Mutating an antibody against a PqqD family protein

The surface this antibody covers is mostly helical, with leucine, isoleucine, alanine and phenylalanine side chains lying among glutamates and aspartates. It belongs to a PqqD family protein from Methylocystis echinoides. All structures and binding effects here are model predictions, and experiments might show something different.

The target sequence is: MQPDCKRVYKRVEGVEFNETHDGMLVYDETGEKVHFVNLTASAILELCDGETDVEDMTNIMQEAFDLPAPPVEEVNECVTVLLSQGLIRVCGQS

The starting antibody Fv is: VH: QVQLQQPGAEVVKPGASVRLSCKASGYNFRHFIMNWVKQRPGQGLEWIGNIYAYLGIINHNEKFKSKATLTADTSSSTAYMQLSSLTSDDSAVYYCARSSRFAPRFRYWGQGTTLTVSS VL: DVQMTQSPASLSVSVGETVTITCRASENVYNYVAWYQQKQGKSPQLLVYAGSKLAAGVPSRFSGSGSGTQYSLKINSLQSEDFGSYYCQHYYNGVFTFGSGTKLEIK

Folding the sequences together gives this model.
Amino acid sequence: MQPDCKRVYKRVEGVEFNETHDGMLVYDETGEKVHFVNLTASAILELCDGETDVEDMTNIMQEAFDLPAPPVEEVNECVTVLLSQGLIRVCGQS
Amino acid sequence: QVQLQQPGAEVVKPGASVRLSCKASGYNFRHFIMNWVKQRPGQGLEWIGNIYAYLGIINHNEKFKSKATLTADTSSSTAYMQLSSLTSDDSAVYYCARSSRFAPRFRYWGQGTTLTVSS
Amino acid sequence: DVQMTQSPASLSVSVGETVTITCRASENVYNYVAWYQQKQGKSPQLLVYAGSKLAAGVPSRFSGSGSGTQYSLKINSLQSEDFGSYYCQHYYNGVFTFGSGTKLEIK
Repeated sequence: MQPDCKRVYKRVEGVEFNETHDGMLVYDETGEKVHFVNLTASAILELCDGETDVEDMTNIMQEAFDLPAPPVEEVNECVTVLLSQGLIRVCGQS
Repeated sequence: QVQLQQPGAEVVKPGASVRLSCKASGYNFRHFIMNWVKQRPGQGLEWIGNIYAYLGIINHNEKFKSKATLTADTSSSTAYMQLSSLTSDDSAVYYCARSSRFAPRFRYWGQGTTLTVSS
Repeated sequence: DVQMTQSPASLSVSVGETVTITCRASENVYNYVAWYQQKQGKSPQLLVYAGSKLAAGVPSRFSGSGSGTQYSLKINSLQSEDFGSYYCQHYYNGVFTFGSGTKLEIK
């Protein structure tokens, strides 16, 4: 569990964002697919920059959304979904 | 504790430029957006613009686009606003305020800098 | 650009009364509306965001409501510490706009 908080992810190349009022439409140029991600997932996707580890993501999310605690479970679940959708890849460990 | 520290006052001559500062602490500076707000005596709040250092994005209220230049120094966690060609209309309190891209609200504010343009 | 028409511009009321301040947008703003209180000589403070969500530490006598183009801030059972100025704020596409403000004076 603790080693996963140091993992770093990066958005795959060619992913385009189109903001909506409820989240984002994400265009996957390789498959000509459109994914909808809600507001929380779009924030996490933006933070998948190849430099921000999961611990930093949870702290940034906590502050950005005024949460009482870092949203560790929610971030981990979201990253798993984004991986399965092919929108991000593992980039290393910090 | 999130804190935004601003100098209390600045006095400048008409026609000059001034650079106002907002030093942030207690959070990851580059991943949040710094906003600037003007309030003349007895008047309402006017949003000037903001800067998001992480993505290099700057937005302006069109009214202030030629008046205000926004920069940030992530190594010192400090946002700057330069005001040019100062006139008495620029005499006001200037606030910095933090927002984020996905939570567009100003929860944290500086105490404000009172700018006096002395004629 | 979205215009925010805030009313009333000023209001004199007694402690214990219920106050409603409104903001009307020139077009649908999708609940991207916040409300701020500013006491004399102080920085503004966030009261309500996302149209109706109360910021941490704000007393429950404050509430926000609305949808589309019409948004309201309500103060139930006004307290002496509630006087000051109130501002609505709209967000769209990286840009913020404040309403003109409402000065609340306690009589």

Antibody residues carry the prefix H: or L: for the heavy or light chain, and target residues have no prefix. Numbering runs sequentially along each chain and follows no antibody scheme. We compare each variant with the running best, which at first is the starting design.

We begin in CDR-H1 with H:H31Y, and the predicted effect is positive. The histidine rests against Leu47 and Ile60. Tyrosine keeps both contacts and adds a hydrogen bond to Thr52, so its advantage probably lies in covering the hydrophobic patch while reaching a polar partner. This variant becomes the running best.

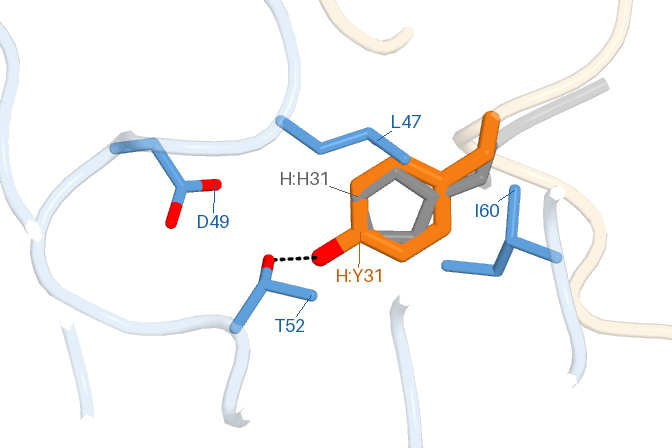
H:H31Y is shown with Leu47, Asp49, Thr52 and Ile60, with the old side chain in gray, the new one in orange and target residues in blue. The close-ups each come from a single predicted structure, whose polar contacts are dashed; the text follows the consensus of the predictions, so the two can differ.

With H:R107S, in CDR-H3, predicted binding is much weaker. The arginine forms a salt bridge with Asp66, and with serine there the antibody cannot be placed reliably on the target. A short, neutral side chain presumably cannot replace that charge pair, so H:Arg107 stays.

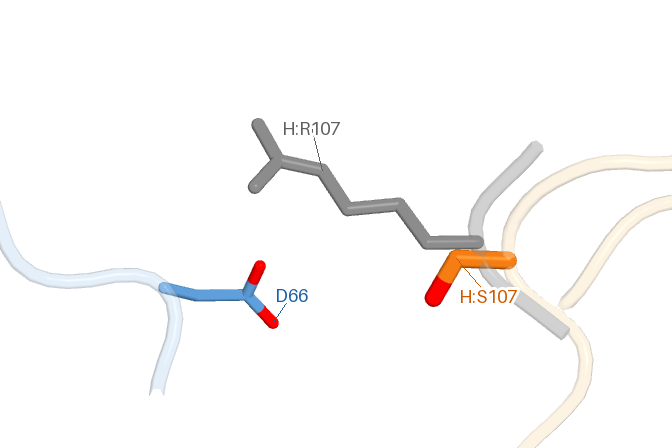
H:R107S is shown beside the target's Asp66.

Back in CDR-H1, H:Y31S is strongly disfavored by the calculation. The tyrosine touches Leu47, Ile60 and Thr52, whereas the serine variant has no dependable binding arrangement. Both side chains have a hydroxyl, which suggests that the bulk and reach of the ring matter. We keep the tyrosine.

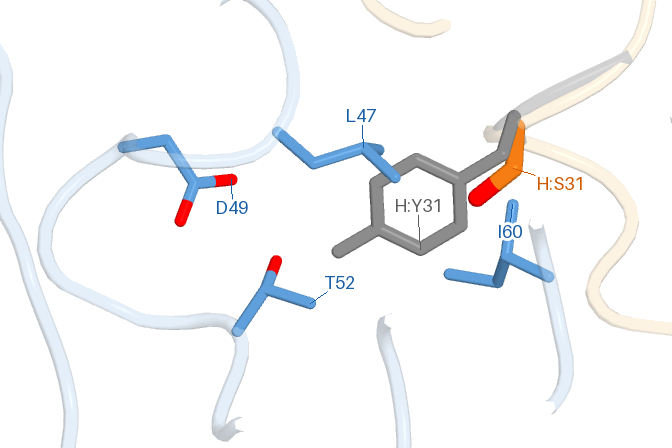
H:Y31S is laid onto the earlier design's pose, with Leu47, Asp49, Thr52 and Ile60.

H:F102L, in the middle of CDR-H3, is predicted to be very damaging. The phenylalanine lies across Leu39, Ser42, Ala43, Glu46 and Phe65, and with leucine the modelled complex becomes uncertain. Hydrophobicity alone seems insufficient here, perhaps because leucine spans less of this broad site. The mutation is dropped.

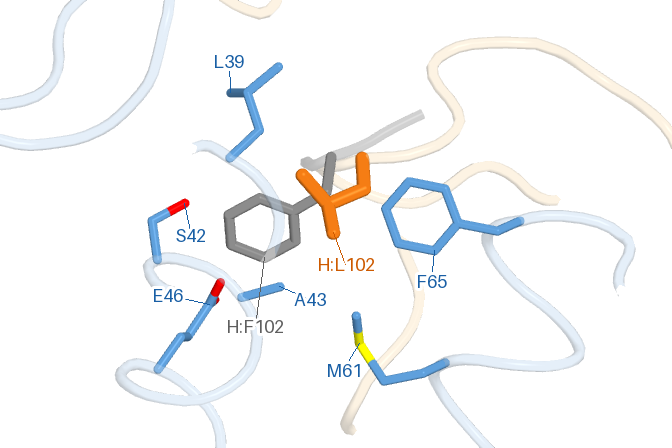
H:F102L is shown among Leu39, Ser42, Ala43, Glu46, Met61 and Phe65.

The pair H:Y31A/H:R107L is predicted to weaken binding greatly. It removes both the CDR-H1 ring over Leu47 and Ile60 and the CDR-H3 charge facing Asp66, leaving no trustworthy structure to inspect. We cannot divide the loss between the mutations, although it agrees with what serine does at each position. Neither is kept.

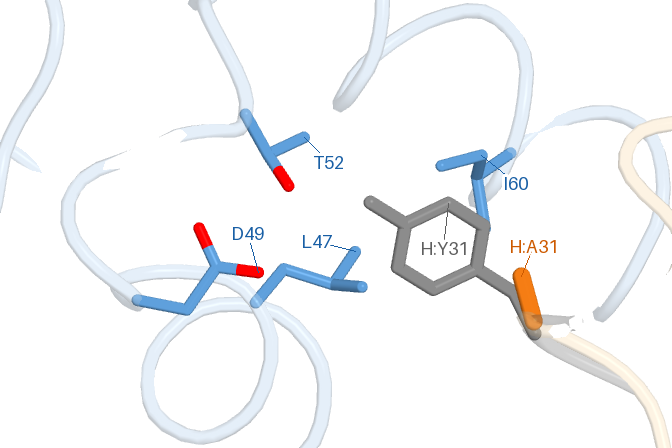
H:Y31A is overlaid on the earlier design's pose, near Leu47, Asp49, Thr52 and Ile60.

For H:F102R, the predicted effect is strongly negative. A flexible, charged side chain replaces the CDR-H3 ring that covers Leu39, Ala43 and their neighbours, and the calculation finds no convincing placement. In this background, the antibody appears to depend on that aromatic packing. The running best is unchanged.

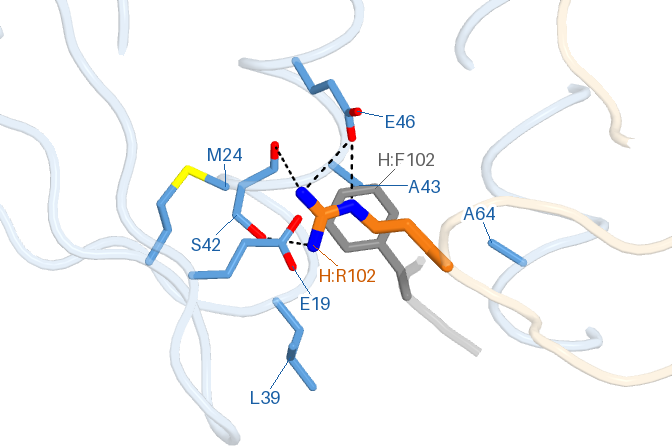
H:F102R is shown with Glu19, Met24, Leu39, Ser42, Ala43, Glu46 and Ala64.

H:N28R, in CDR-H1, is predicted to strengthen binding. The asparagine has no stable contact with the target. Arginine lies along Asn59, Ile60 and Glu63, making both a salt bridge and a backbone hydrogen bond to Glu63. Elsewhere, H:Arg98 trades its salt bridge with Glu63 for a hydrogen bond to that residue's backbone, and Asp66 loses its salt bridge with H:Arg105 but gains a hydrogen bond from H:Tyr108. The likely benefit is that a long, positive side chain puts an unused position to work on an acidic surface. We carry it forward.

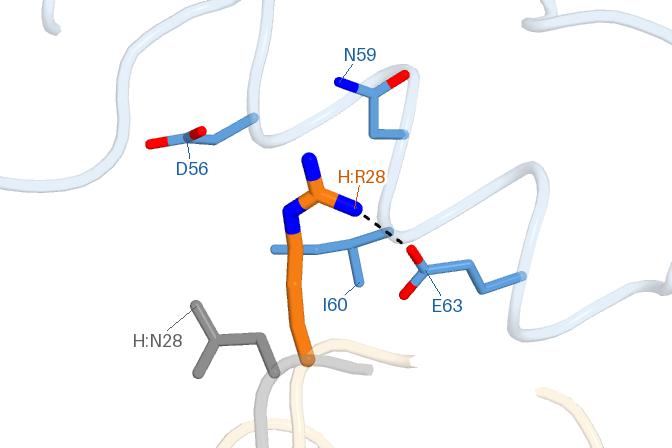
H:N28R is shown alongside Asp56, Asn59, Ile60 and Glu63.

The calculation favors H:S100A, in CDR-H3. Serine only grazes Ala64, while alanine settles against it, plausibly because a methyl group suits that nonpolar neighbour better than a hydroxyl does. H:Tyr52 also gains packing with Glu46, as does H:Phe102 with Met24 and Leu39. Meanwhile, H:Arg28 loses its packing against Glu63, and H:Tyr108 its hydrogen bond to Asp66. The gain may therefore involve a wider adjustment of the fit. This is our new running best.

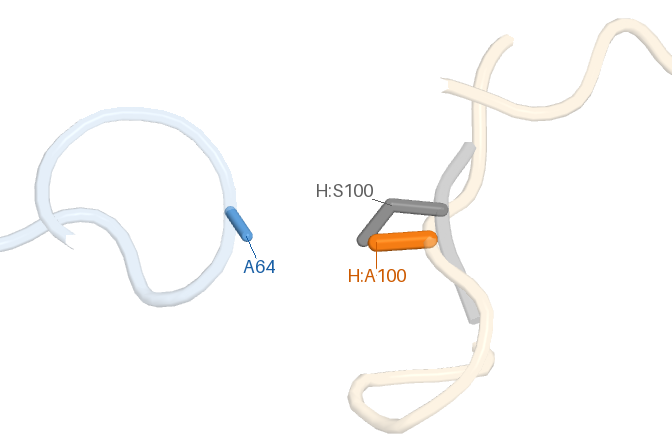
H:S100A is shown next to Ala64.

In CDR-L3, L:Y91P is predicted to be tolerated, with essentially no change. The tyrosine only brushes Glu19, and proline makes no lasting contact, so there seems little to lose at this position. H:Phe102 gives up its contacts with Met24 and Leu39 at no evident cost. Without a gain, the variant is set aside.

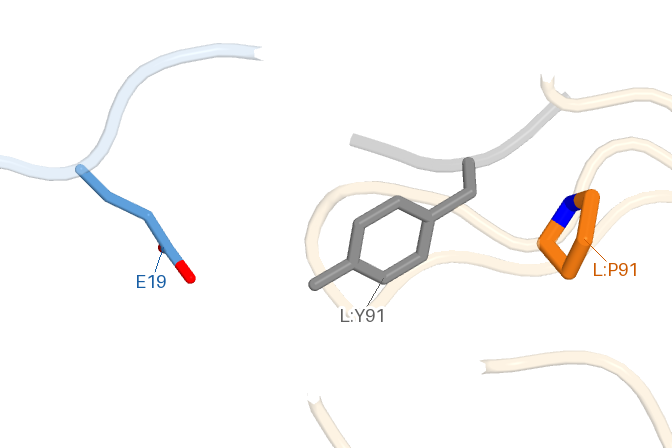
L:Y91P is shown with the target's Glu19.

We return to H:F102R on the present running best, and predicted binding is about the same. Phenylalanine here contacts Met24, Leu39, Ser42, Ala43 and Glu46. Arginine stays against Ser42 and Ala43, hydrogen bonds to Ser42, and forms salt bridges with Glu19 and Glu46. Why does the same mutation fare so differently? The background now includes H:N28R and H:S100A, which may hold the antibody well enough for polar contacts to substitute for the ring's packing. The exchange is only even, so phenylalanine remains.

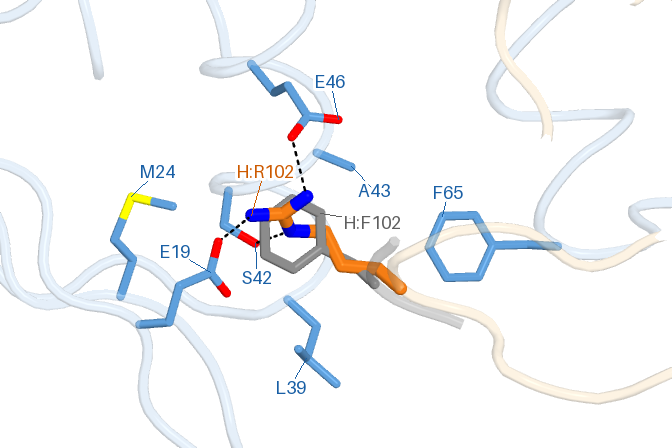
H:F102R is shown amid Glu19, Met24, Leu39, Ser42, Ala43, Glu46 and Phe65.

L:Y91R has a neutral predicted effect. The faint contact between this CDR-L3 tyrosine and Glu19 becomes a salt bridge, yet the design does not advance. One possibility is that pairing the charges only repays the cost of taking them out of water. As with proline, the position seems to matter little, and we retain L:Tyr91.

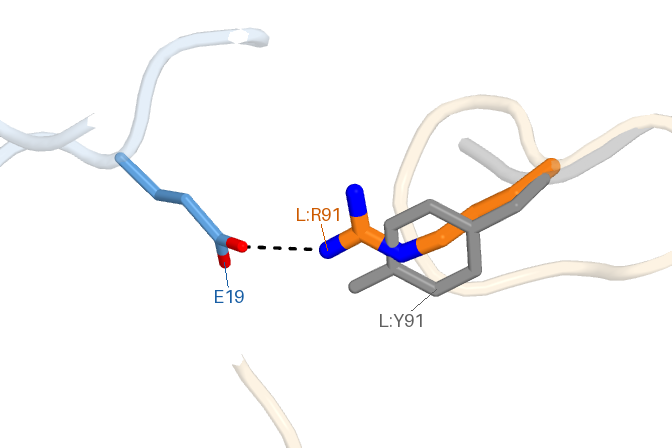
L:Y91R is shown near Glu19.

Two CDR-H1 mutations together, H:Y27T/H:F32L, make predicted binding far weaker. H:Tyr27 has only a glancing contact with Glu63, while H:Phe32 sits on Ile60, Glu63 and Ala64. With both rings gone, the binding geometry is unresolved. The contacts make H:Phe32 the more obvious suspect, but H:Tyr27 could support the loop's shape, and neither is tested alone. Both rings stay.

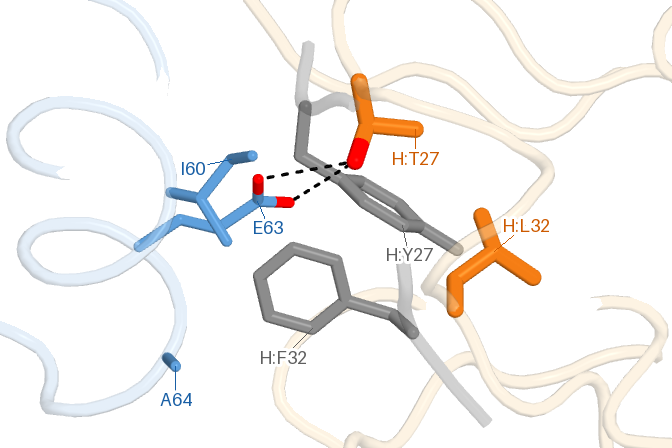
H:Y27T/H:F32L is shown with Ile60, Glu63 and Ala64.

L:Y32A/L:G94K, spanning CDR-L1 and CDR-L3, is predicted to be advantageous. The tyrosine leans on His21 and hydrogen bonds to its backbone, and alanine gives up both interactions. The glycine has no regular partner, while lysine just reaches Glu19. These contacts do not explain the gain. Extra positive charge near an acidic target may help, but we cannot credit either mutation separately. Both enter the running best.

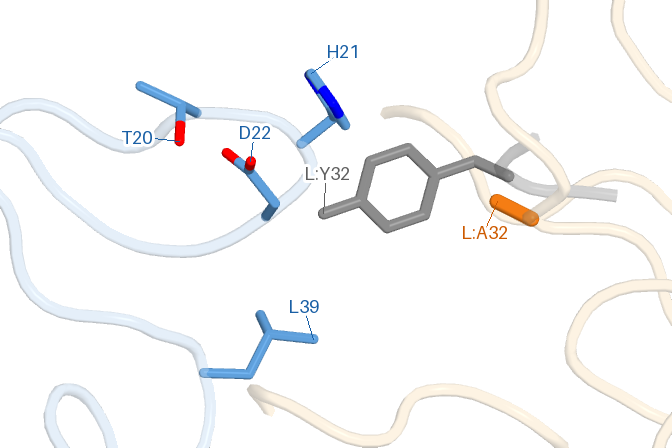
L:Y32A is shown with Thr20, His21, Asp22 and Leu39.

In CDR-H2, H:L55R leaves predicted binding essentially unchanged. Leucine rests on Glu46, and arginine keeps that contact while adding a salt bridge. However, H:Arg98 loses the salt bridge with Glu63 that it has by now regained, so the changes may cancel. Glu46 also has other antibody partners and may gain little from one more. Leucine is retained.

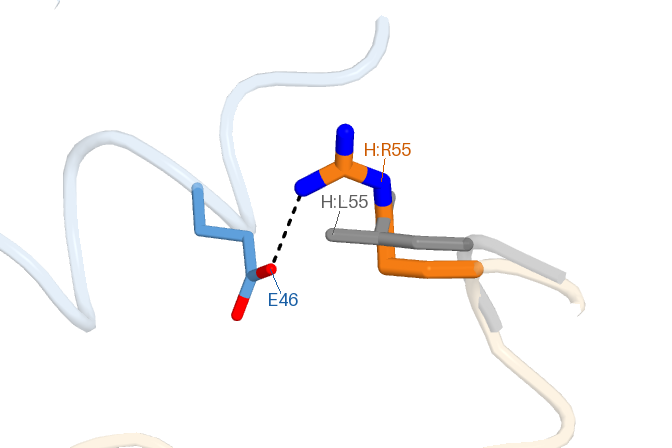
H:L55R is shown beside Glu46.

H:R28I is neither favored nor disfavored by the calculation. In the running best, this CDR-H1 arginine now lies against Asp56 and Ile60, with its salt bridge going to Asp56. Isoleucine only skims those two residues, and H:Tyr52 and H:Tyr54 lose their packing with Glu46. The contacts do not tell us why this costs so little, but the arginine's charge is apparently dispensable in this background. With nothing gained, we keep H:Arg28.

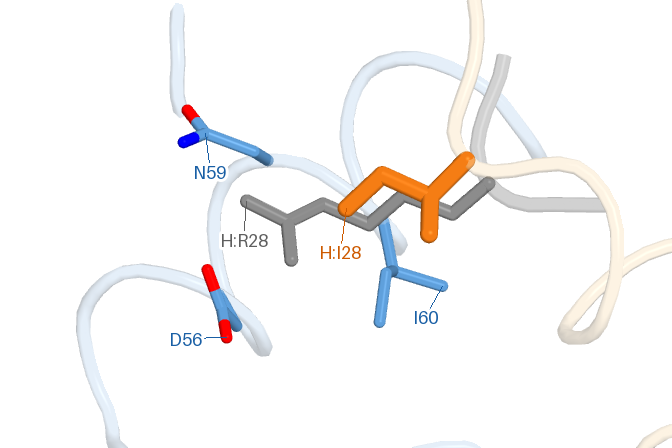
H:R28I is shown with Asp56, Asn59 and Ile60.

H:R30L/H:L55F, across CDR-H1 and CDR-H2, is predicted to be severely damaging. H:Arg30 pairs with Glu51 in the starting design but has no persistent contact in the running best, and H:Leu55 touches Glu46. The variant yields no reliable complex. Losing a positive charge could matter, as could crowding Glu46 with a rigid ring where flexible arginine is accepted, but we cannot separate these ideas. The pair is discarded.

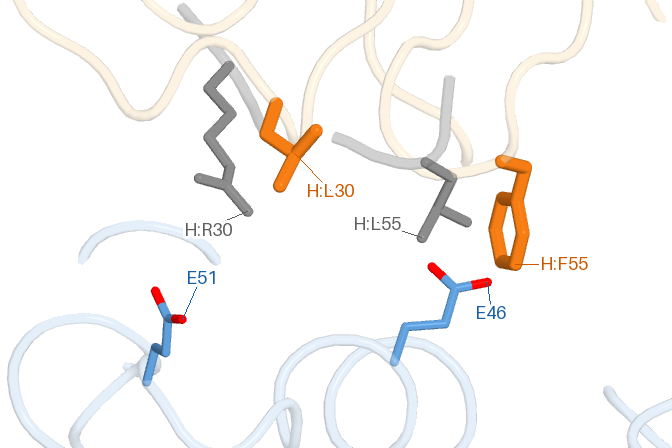
H:R30L/H:L55F is shown with Glu46 and Glu51.

The overall best design therefore carries H:N28R/H:H31Y/H:S100A/L:Y32A/L:G94K. Its predicted binding is much stronger than that of the starting design, and its interface is modelled with confidence.

Its sequence is: VH: QVQLQQPGAEVVKPGASVRLSCKASGYRFRYFIMNWVKQRPGQGLEWIGNIYAYLGIINHNEKFKSKATLTADTSSSTAYMQLSSLTSDDSAVYYCARSARFAPRFRYWGQGTTLTVSS VL: DVQMTQSPASLSVSVGETVTITCRASENVYNAVAWYQQKQGKSPQLLVYAGSKLAAGVPSRFSGSGSGTQYSLKINSLQSEDFGSYYCQHYYNKVFTFGSGTKLEIK

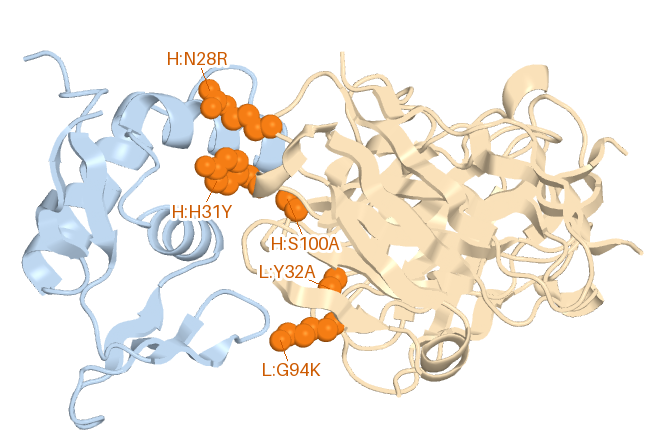
The whole final complex is shown with the target in pale blue, the antibody in pale orange and the side chains that differ from the start as orange spheres.

So what does this target want from a binder? The predictions favor an interface carried by the heavy chain, with aromatic rings over the hydrophobic patches. That means tyrosine at H:31, covering Leu47 and Ile60 and reaching Thr52, and probably phenylalanine at H:32. At H:102, phenylalanine is the safest choice, since arginine matches it only in an improved background. At H:100, a small nonpolar alanine is preferred against Ala64.

Around this packing, the predictions favor positive charge in particular places, most clearly H:Arg107 opposite Asp66. At H:28, arginine improves on asparagine, although isoleucine later does about as well. H:Tyr52, H:Tyr54, H:Arg98, H:Arg101 and H:Arg105 also engage acidic residues, but no variant tests them. The light chain is more permissive, with L:Ala32 and L:Lys94 favored as a pair.

The predictions argue against small side chains at H:31, serine at H:107 and leucine at H:102, and against the pairs H:Y27T/H:F32L and H:R30L/H:L55F. Extra salt bridges from L:91 or H:55 bring no computed gain, so even on this acidic surface, the favored course is to preserve the aromatic packing and the charge facing Asp66 before adding more charge pairs.